The target is a DUF1360 domain-containing protein.

Target sequence: MDWLLFFVCILATWRITHLVQAEDGPFDMIFKLRKMMGNSQVGKMMDCFYCLSIWTAIPSALLLGDTWPVRIVYWLALSGAAIIIEQLVSGHKNQ

Starting minibinder: SPNMVKAPVRAALAKRGGPSKEDVIHIVRHHLGRARHAGEVSPEEMVEVRLDAVKDHPDVADELAAVVMEVINQ

Here is the predicted structure of the unmutated complex.
């Protein structure tokens, strides 16, 4: 098992999800995209870290898994790990 | 906490230094949506955010009130 690749994939999943959900991006690209989506289903999804992490984990799950059952397990693990990282990094400001 | 919405909105508006009406509406909607999905704001607190947003941005008050209600009802 390549532990380094797995941890790199967790960080990549978190990074892309955080970019789409919370950041303006280079040249305000993500801000403009999110504004353009508005109240559409895609726009609502862009507000939800949990929802986005499911989608952004797919490429890494395909990379890590050799068979479809294994890919599904990696997919869920990557999304879950990205969510945990987001909660740790953001902290609960209202404690 | 209503500040989970108000503080990021204030920061985003300050960063833009002269946001259009559409930008204001988007920034409020986005940060309220984020806080709601993260469980950081209750429905009662969303109503408080709605009232404060309308008071703070009277030029788009009707549009903001409608947008906040859409987020509350999701």
């Amino acid at each position: 098992m390549d532990w380094l690749l797995f941890f790199v994939c967790i960080l990549a999943t978190w990074r892309i999800t955080h970019l789409v959900q919370a950041e303006d991006g280079p040249f305000d690209m993500i801000f403009k995209l999110r504004k353009m989506m508005g109240n559409s289903q895609v726009g609502k999804m862009m507000d939800c870290f949990y929802c986005l992490s499911i989608w952004t984990a797919i490429p890494s799950a395909l990379l890590l898994g050799d068979t479809w059952p294994v890919r599904i397990v990696y997919w869920l693990a990557l999304s879950g790990a990205a969510i945990i990282i987001e909660q740790l990094v953001s902290g609960h400001k209202n404690q | 906490s209503p500040n989970m919405v108000k503080a990021p909105v204030r920061a985003a508006l300050a960063k833009r230094g002269g946001p259009s009406k559409e930008d204001v509406i988007h920034i409020v909607r986005h940060h309220l949506g984020r806080a709601r999905h993260a469980g950081e704001v209750s429905p009662e607190e969303m109503v408080e955010v709605r009232l404060d947003a309308v008071k703070d941005h009277p030029d788009v008050a009707d549009e903001l009130a409608a947008v906040v209600m859409e987020v509350i009802n999701q």

All structures and binding changes here are computational predictions, not measurements.

## Round 1

What do H26A, R34K and H37W do to the binder?

The variant comes out ahead in the prediction. W37 keeps histidine's contacts with target D47 and C48 and adds a hydrogen bond to the target's K44 backbone. Binder A26 and K34 touch less than their predecessors, so the larger ring may explain the gain, though no replacement is tested alone. This becomes the reference, the design each round builds on until another beats it.

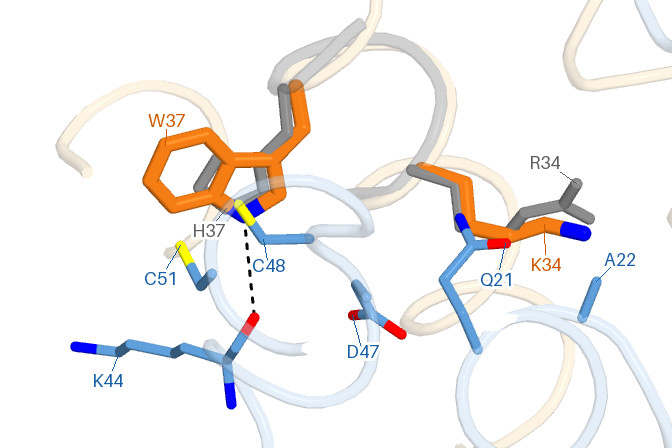
H37W and R34K near target Q21, K44 and D47, with old side chains gray, new ones orange and target residues blue. Each close-up shows one of several predicted models, with close polar atoms joined by dashes; the text goes by what most predictions agree on, which may be fewer bonds.

## Round 2

How do M4R, A66E and E70A fare?

By the model, binding is more likely, and all three are kept. Position 4 loses a faint contact with target N94, position 66 stays off the interface, and A70 gives up a hydrogen bond to target N39. These contacts do not explain the gain.

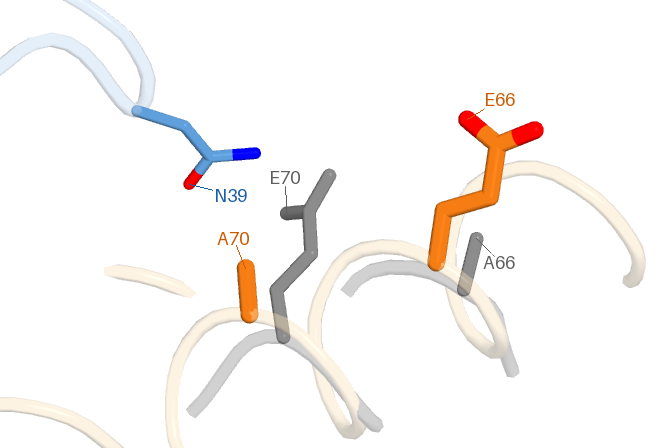
E70A and A66E, shown with target N39.

## Round 3

Does D23N alone make a difference?

It comes out ahead in the prediction and joins the reference. Asparagine still rests against target F31, while the salt bridge to target K35 becomes a hydrogen bond. A neutral amide may be easier to bury beside an aromatic ring than a charged carboxylate.

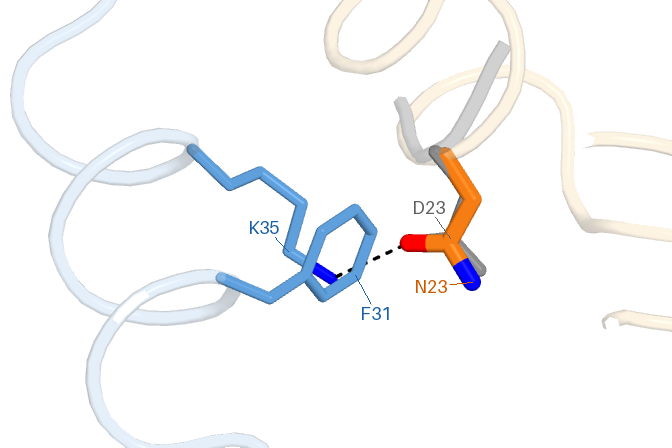
D23N beside target F31 and K35.

## Round 4

What follows from G33R, K34R and W37H?

The variant falls far behind in the prediction. R33 gains hydrogen bonds and a salt bridge to target D47, but binder R29 loses its own bridge to that residue, suggesting competition. H37 also lacks tryptophan's contacts with target K44 and C51.

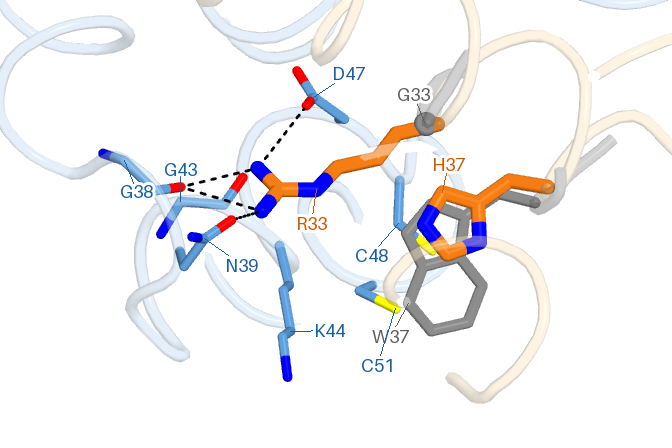
W37H and G33R near target N39, K44 and D47.

## Round 5

Where do E22D, A26I and I27K lead?

The model finds binding far less likely and cannot place the binder reliably. In the reference, I27 lies against target F31 and A26 against target K35, so charge beside the ring or bulk at position 26 could be responsible.

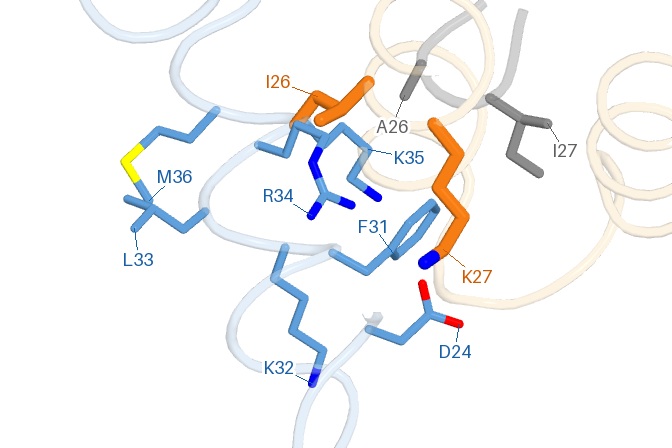
A26I and I27K overlaid on the reference pose, near target F31 and K35.

## Round 6

What about E22K, A26F and G33L?

Together they come out far behind in the prediction, with no dependable pose. Binder A26 and G33 are small residues beside target K35 and D47 respectively, and enlarging them may hold the helix away from the target.

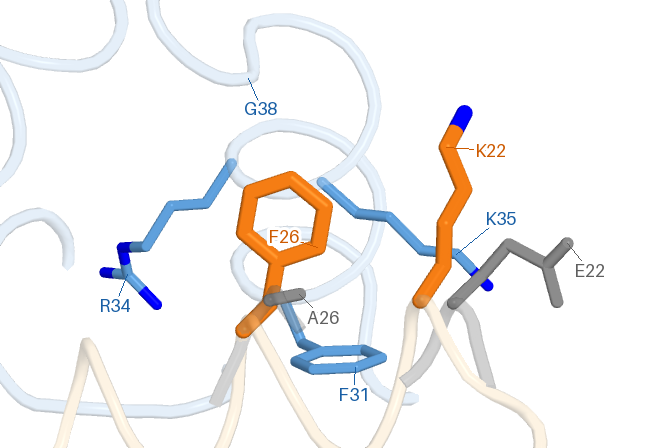
A26F and E22K near target F31, R34 and K35.

## Round 7

How does the binder respond to R16L, N23L and A70E?

It is much less likely to bind, by the model, and its placement is uncertain. Leucine can reproduce neither R16's salt bridges to target D24 and D28 nor N23's hydrogen bond to target K35. Either loss could matter.

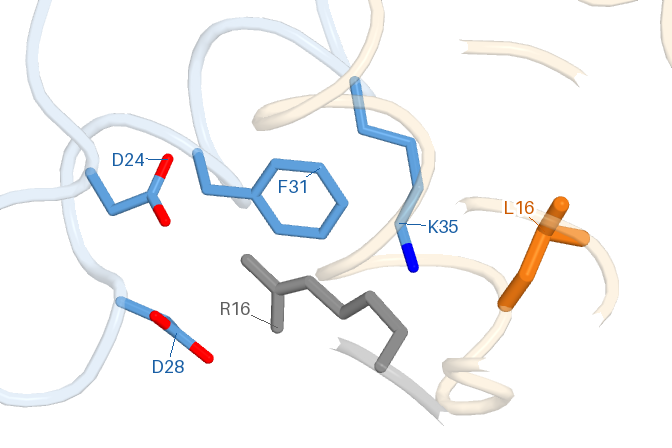
R16L overlaid on the reference pose, near target D24, D28 and F31.

## Round 8

What if K34R, W37H and A70E restore three starting residues?

The prediction puts this variant far behind. E70 regains its hydrogen bond to target N39, but H37 touches only target C48, and binder R29 loses its salt bridge to target D47. The recovered bond apparently cannot offset the losses.

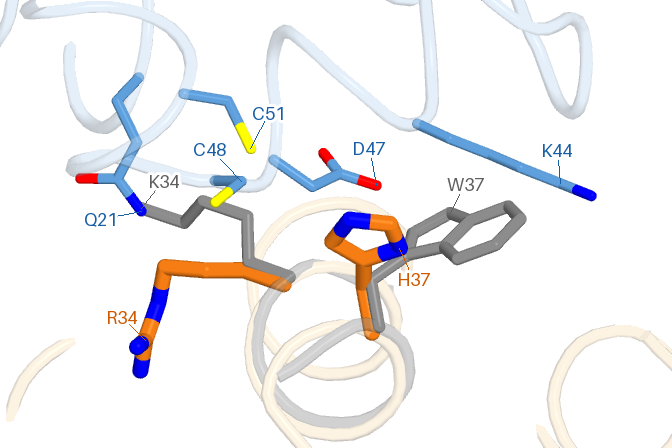
W37H and K34R near target Q21, D47 and C48, with the reference binder overlaid on the new pose.

## Round 9

What happens with N23D, R29E and W37E?

Binding becomes far less likely in the model, and no clear pose emerges. R29 and W37 both contact target D47 in the reference, so glutamates there probably repel it. N23D also undoes the gain of round 3.

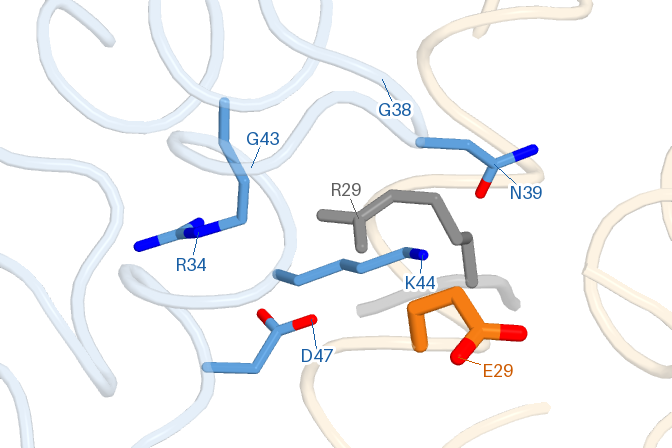
R29E overlaid on the reference pose, near target G38, N39 and D47.

## Round 10

What does A26L do by itself?

It leaves the design far behind in the prediction, without a trustworthy pose. Alanine sits against target K35, and leucine may fit poorly there. The starting design accommodates histidine, so shape may matter as well as size.

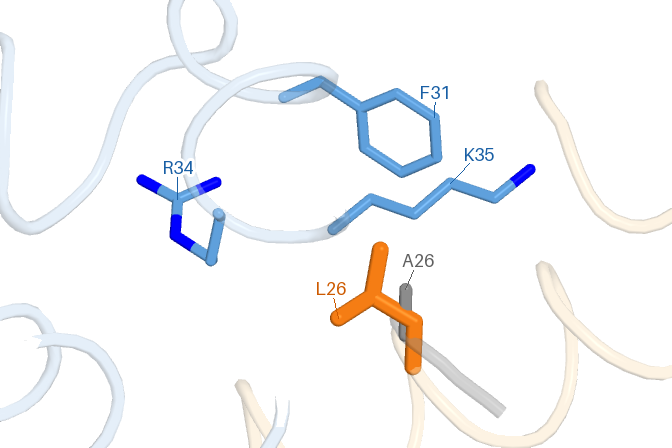
A26L beside target F31, R34 and K35.

## Round 11

How do N23F, R29L and H30N compare with the reference?

The model rates binding much less likely and leaves the pose unresolved. All three original residues form hydrogen bonds: N23 to target K35, and R29 and H30 to the backbones of target G38 and Q21. Phenylalanine and leucine side chains cannot do this, and asparagine may not reach.

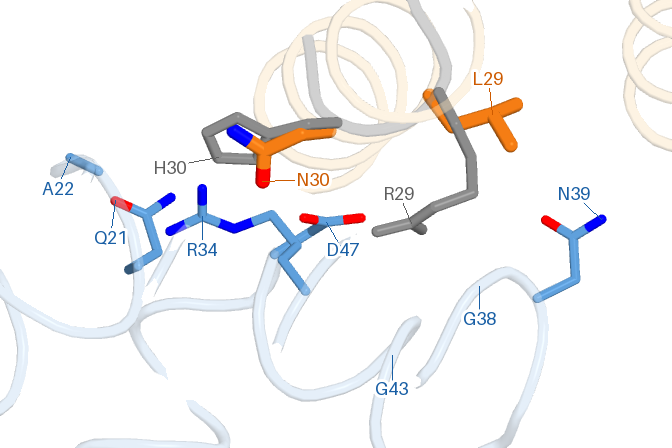
R29L and H30N overlaid on the reference pose, near target Q21, G38 and D47.

## Round 12

What comes of K15H, W37Y and A70S?

This combination lands far behind in the prediction. H15 loses lysine's salt bridge to target D24. Y37 still meets target D47 and C48 but misses C51 and the K44 backbone, suggesting that an aromatic ring alone may not suffice.

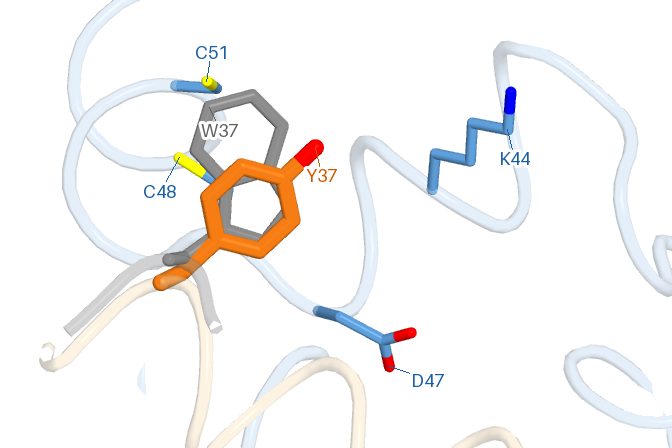
W37Y near target K44, D47, C48 and C51.

## Round 13

What is the effect of R16Y alone?

By the model, the variant is far less likely to bind, and it has no reliable placement. Tyrosine could plausibly lie against target F31, but it lacks the positive charge that pairs with target D24 and D28.

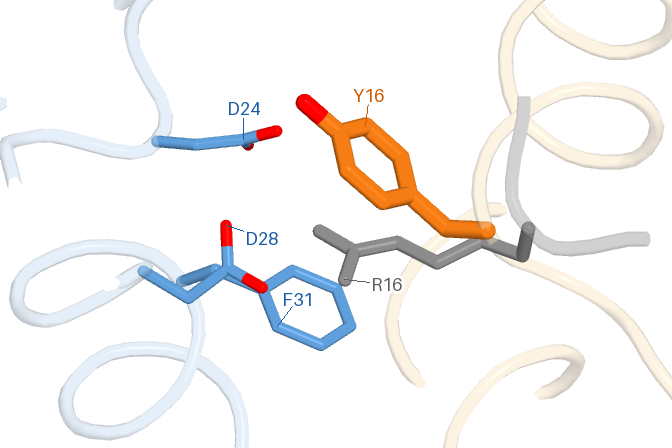
R16Y overlaid on the reference pose, near target D24, D28 and F31.

## Round 14

Where do N23I, R29A and Q74H leave the design?

It ends up far behind in the prediction, its pose uncertain. Isoleucine cannot hydrogen bond to target K35, and alanine cannot bridge to target D47. Changing Q74, which touches target K44, may also contribute.

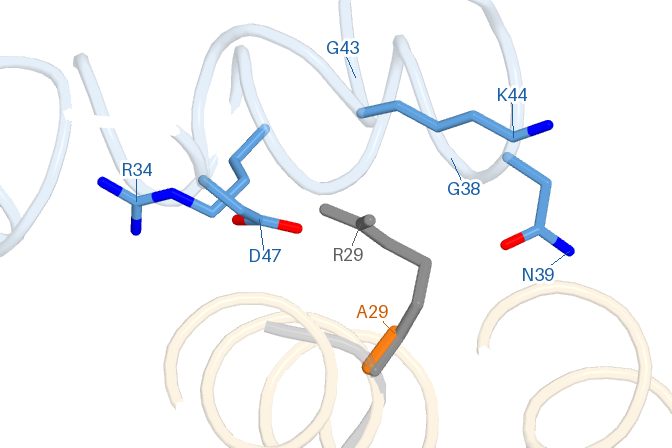
R29A overlaid on the reference pose, near target G38, N39 and D47.

## Round 15

How does the charge reversal R16E turn out?

The model makes binding far less likely and offers no credible pose. Glutamate puts a negative charge where arginine pairs with target D24 and D28, probably turning attraction into repulsion.

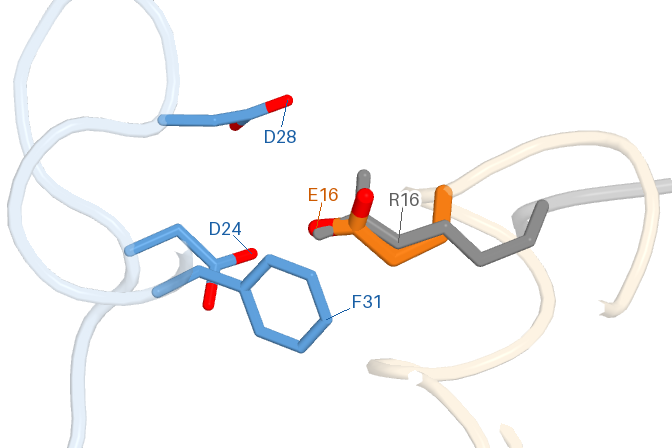
R16E near target D24, D28 and F31.

## Round 16

What do R29S, W37R and A70N bring?

They come out far behind in the prediction, with no settled interface. Serine is probably too short for R29's contacts with target G38, N39 and D47. Arginine at position 37 might pair with that aspartate, but it lacks tryptophan's broad ring.

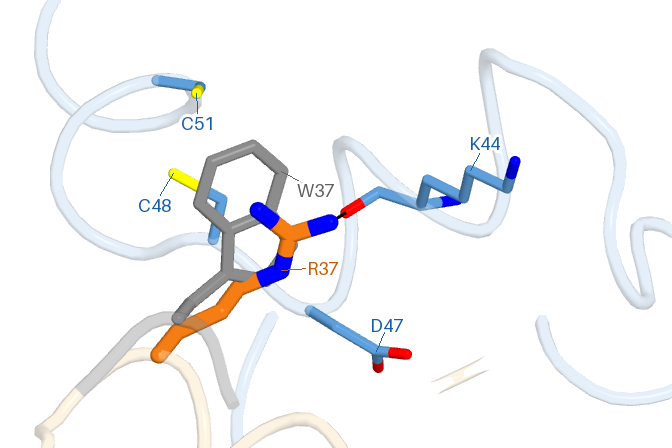
W37R near target K44, D47, C48 and C51.

## Round 17

How does R16A fare on its own?

The binder is much less likely to bind, by the model, and cannot be placed with confidence. Alanine adds neither bulk nor negative charge, so simply losing arginine's contacts with target D24, D28 and F31 could explain every result at this position.

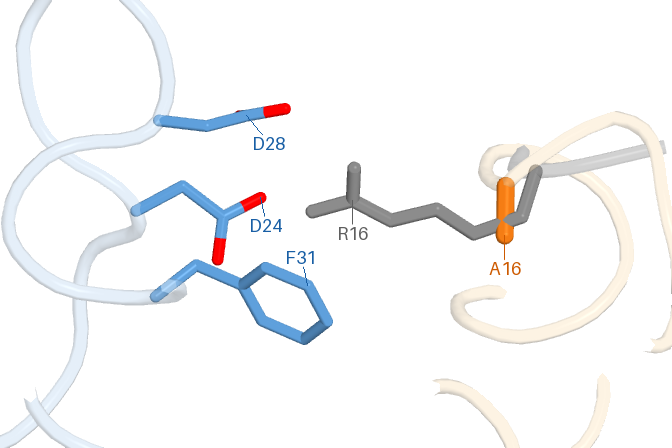
R16A overlaid on the reference pose, near target D24, D28 and F31.

## Round 18

What happens when A26F accompanies K34R and W37H?

The variant comes out far behind in the prediction and lacks a convincing pose. Phenylalanine may crowd target K35, while histidine offers less surface than tryptophan around target C48 and C51. Their effects cannot be separated here.

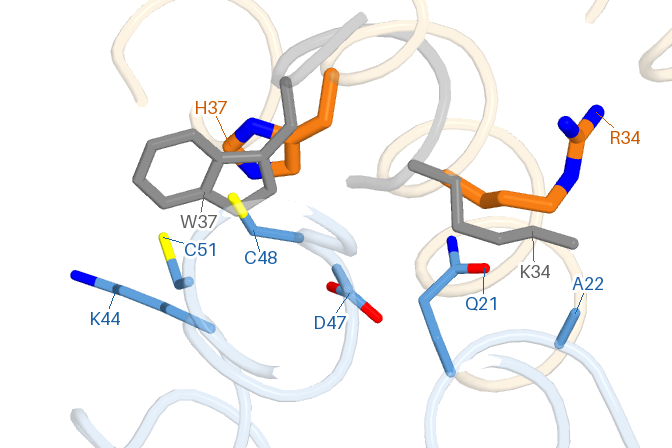
W37H and K34R near target Q21, K44 and D47.

## What the predictions favor

The best design is the reference from round 3, carrying M4R, D23N, H26A, R34K, H37W, A66E and E70A. It comes out far ahead of the start, with a confidently predicted interface.

Final sequence: SPNRVKAPVRAALAKRGGPSKENVIAIVRHHLGKARWAGEVSPEEMVEVRLDAVKDHPDVADELAEVVMAVINQ

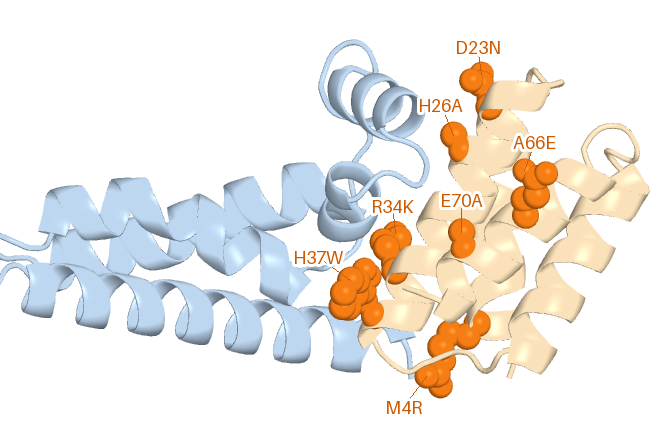
The final complex, with the target pale blue, the binder pale orange and side chains that differ from the start as orange spheres.

Single replacements give the firmest lessons. The predictions favor arginine at binder position 16 facing target D24 and D28, neutral asparagine at 23 beside target F31 and K35, and a small alanine at 26.

Evidence for the rest comes from contacts and combined replacements. It favors positive K15 and R29 opposite target D24 and D47, hydrophobic I27 against target F31, and H30 and K34 beside target Q21. W37 supplies a broad ring that hydrogen bonds to the target's K44 backbone, while A70 and Q74 rest against target N39 and K44.

The predictions argue against acids facing the target's aspartates, bulky hydrophobic residues at 26, and new contacts that come at the cost of those made by R29 and W37.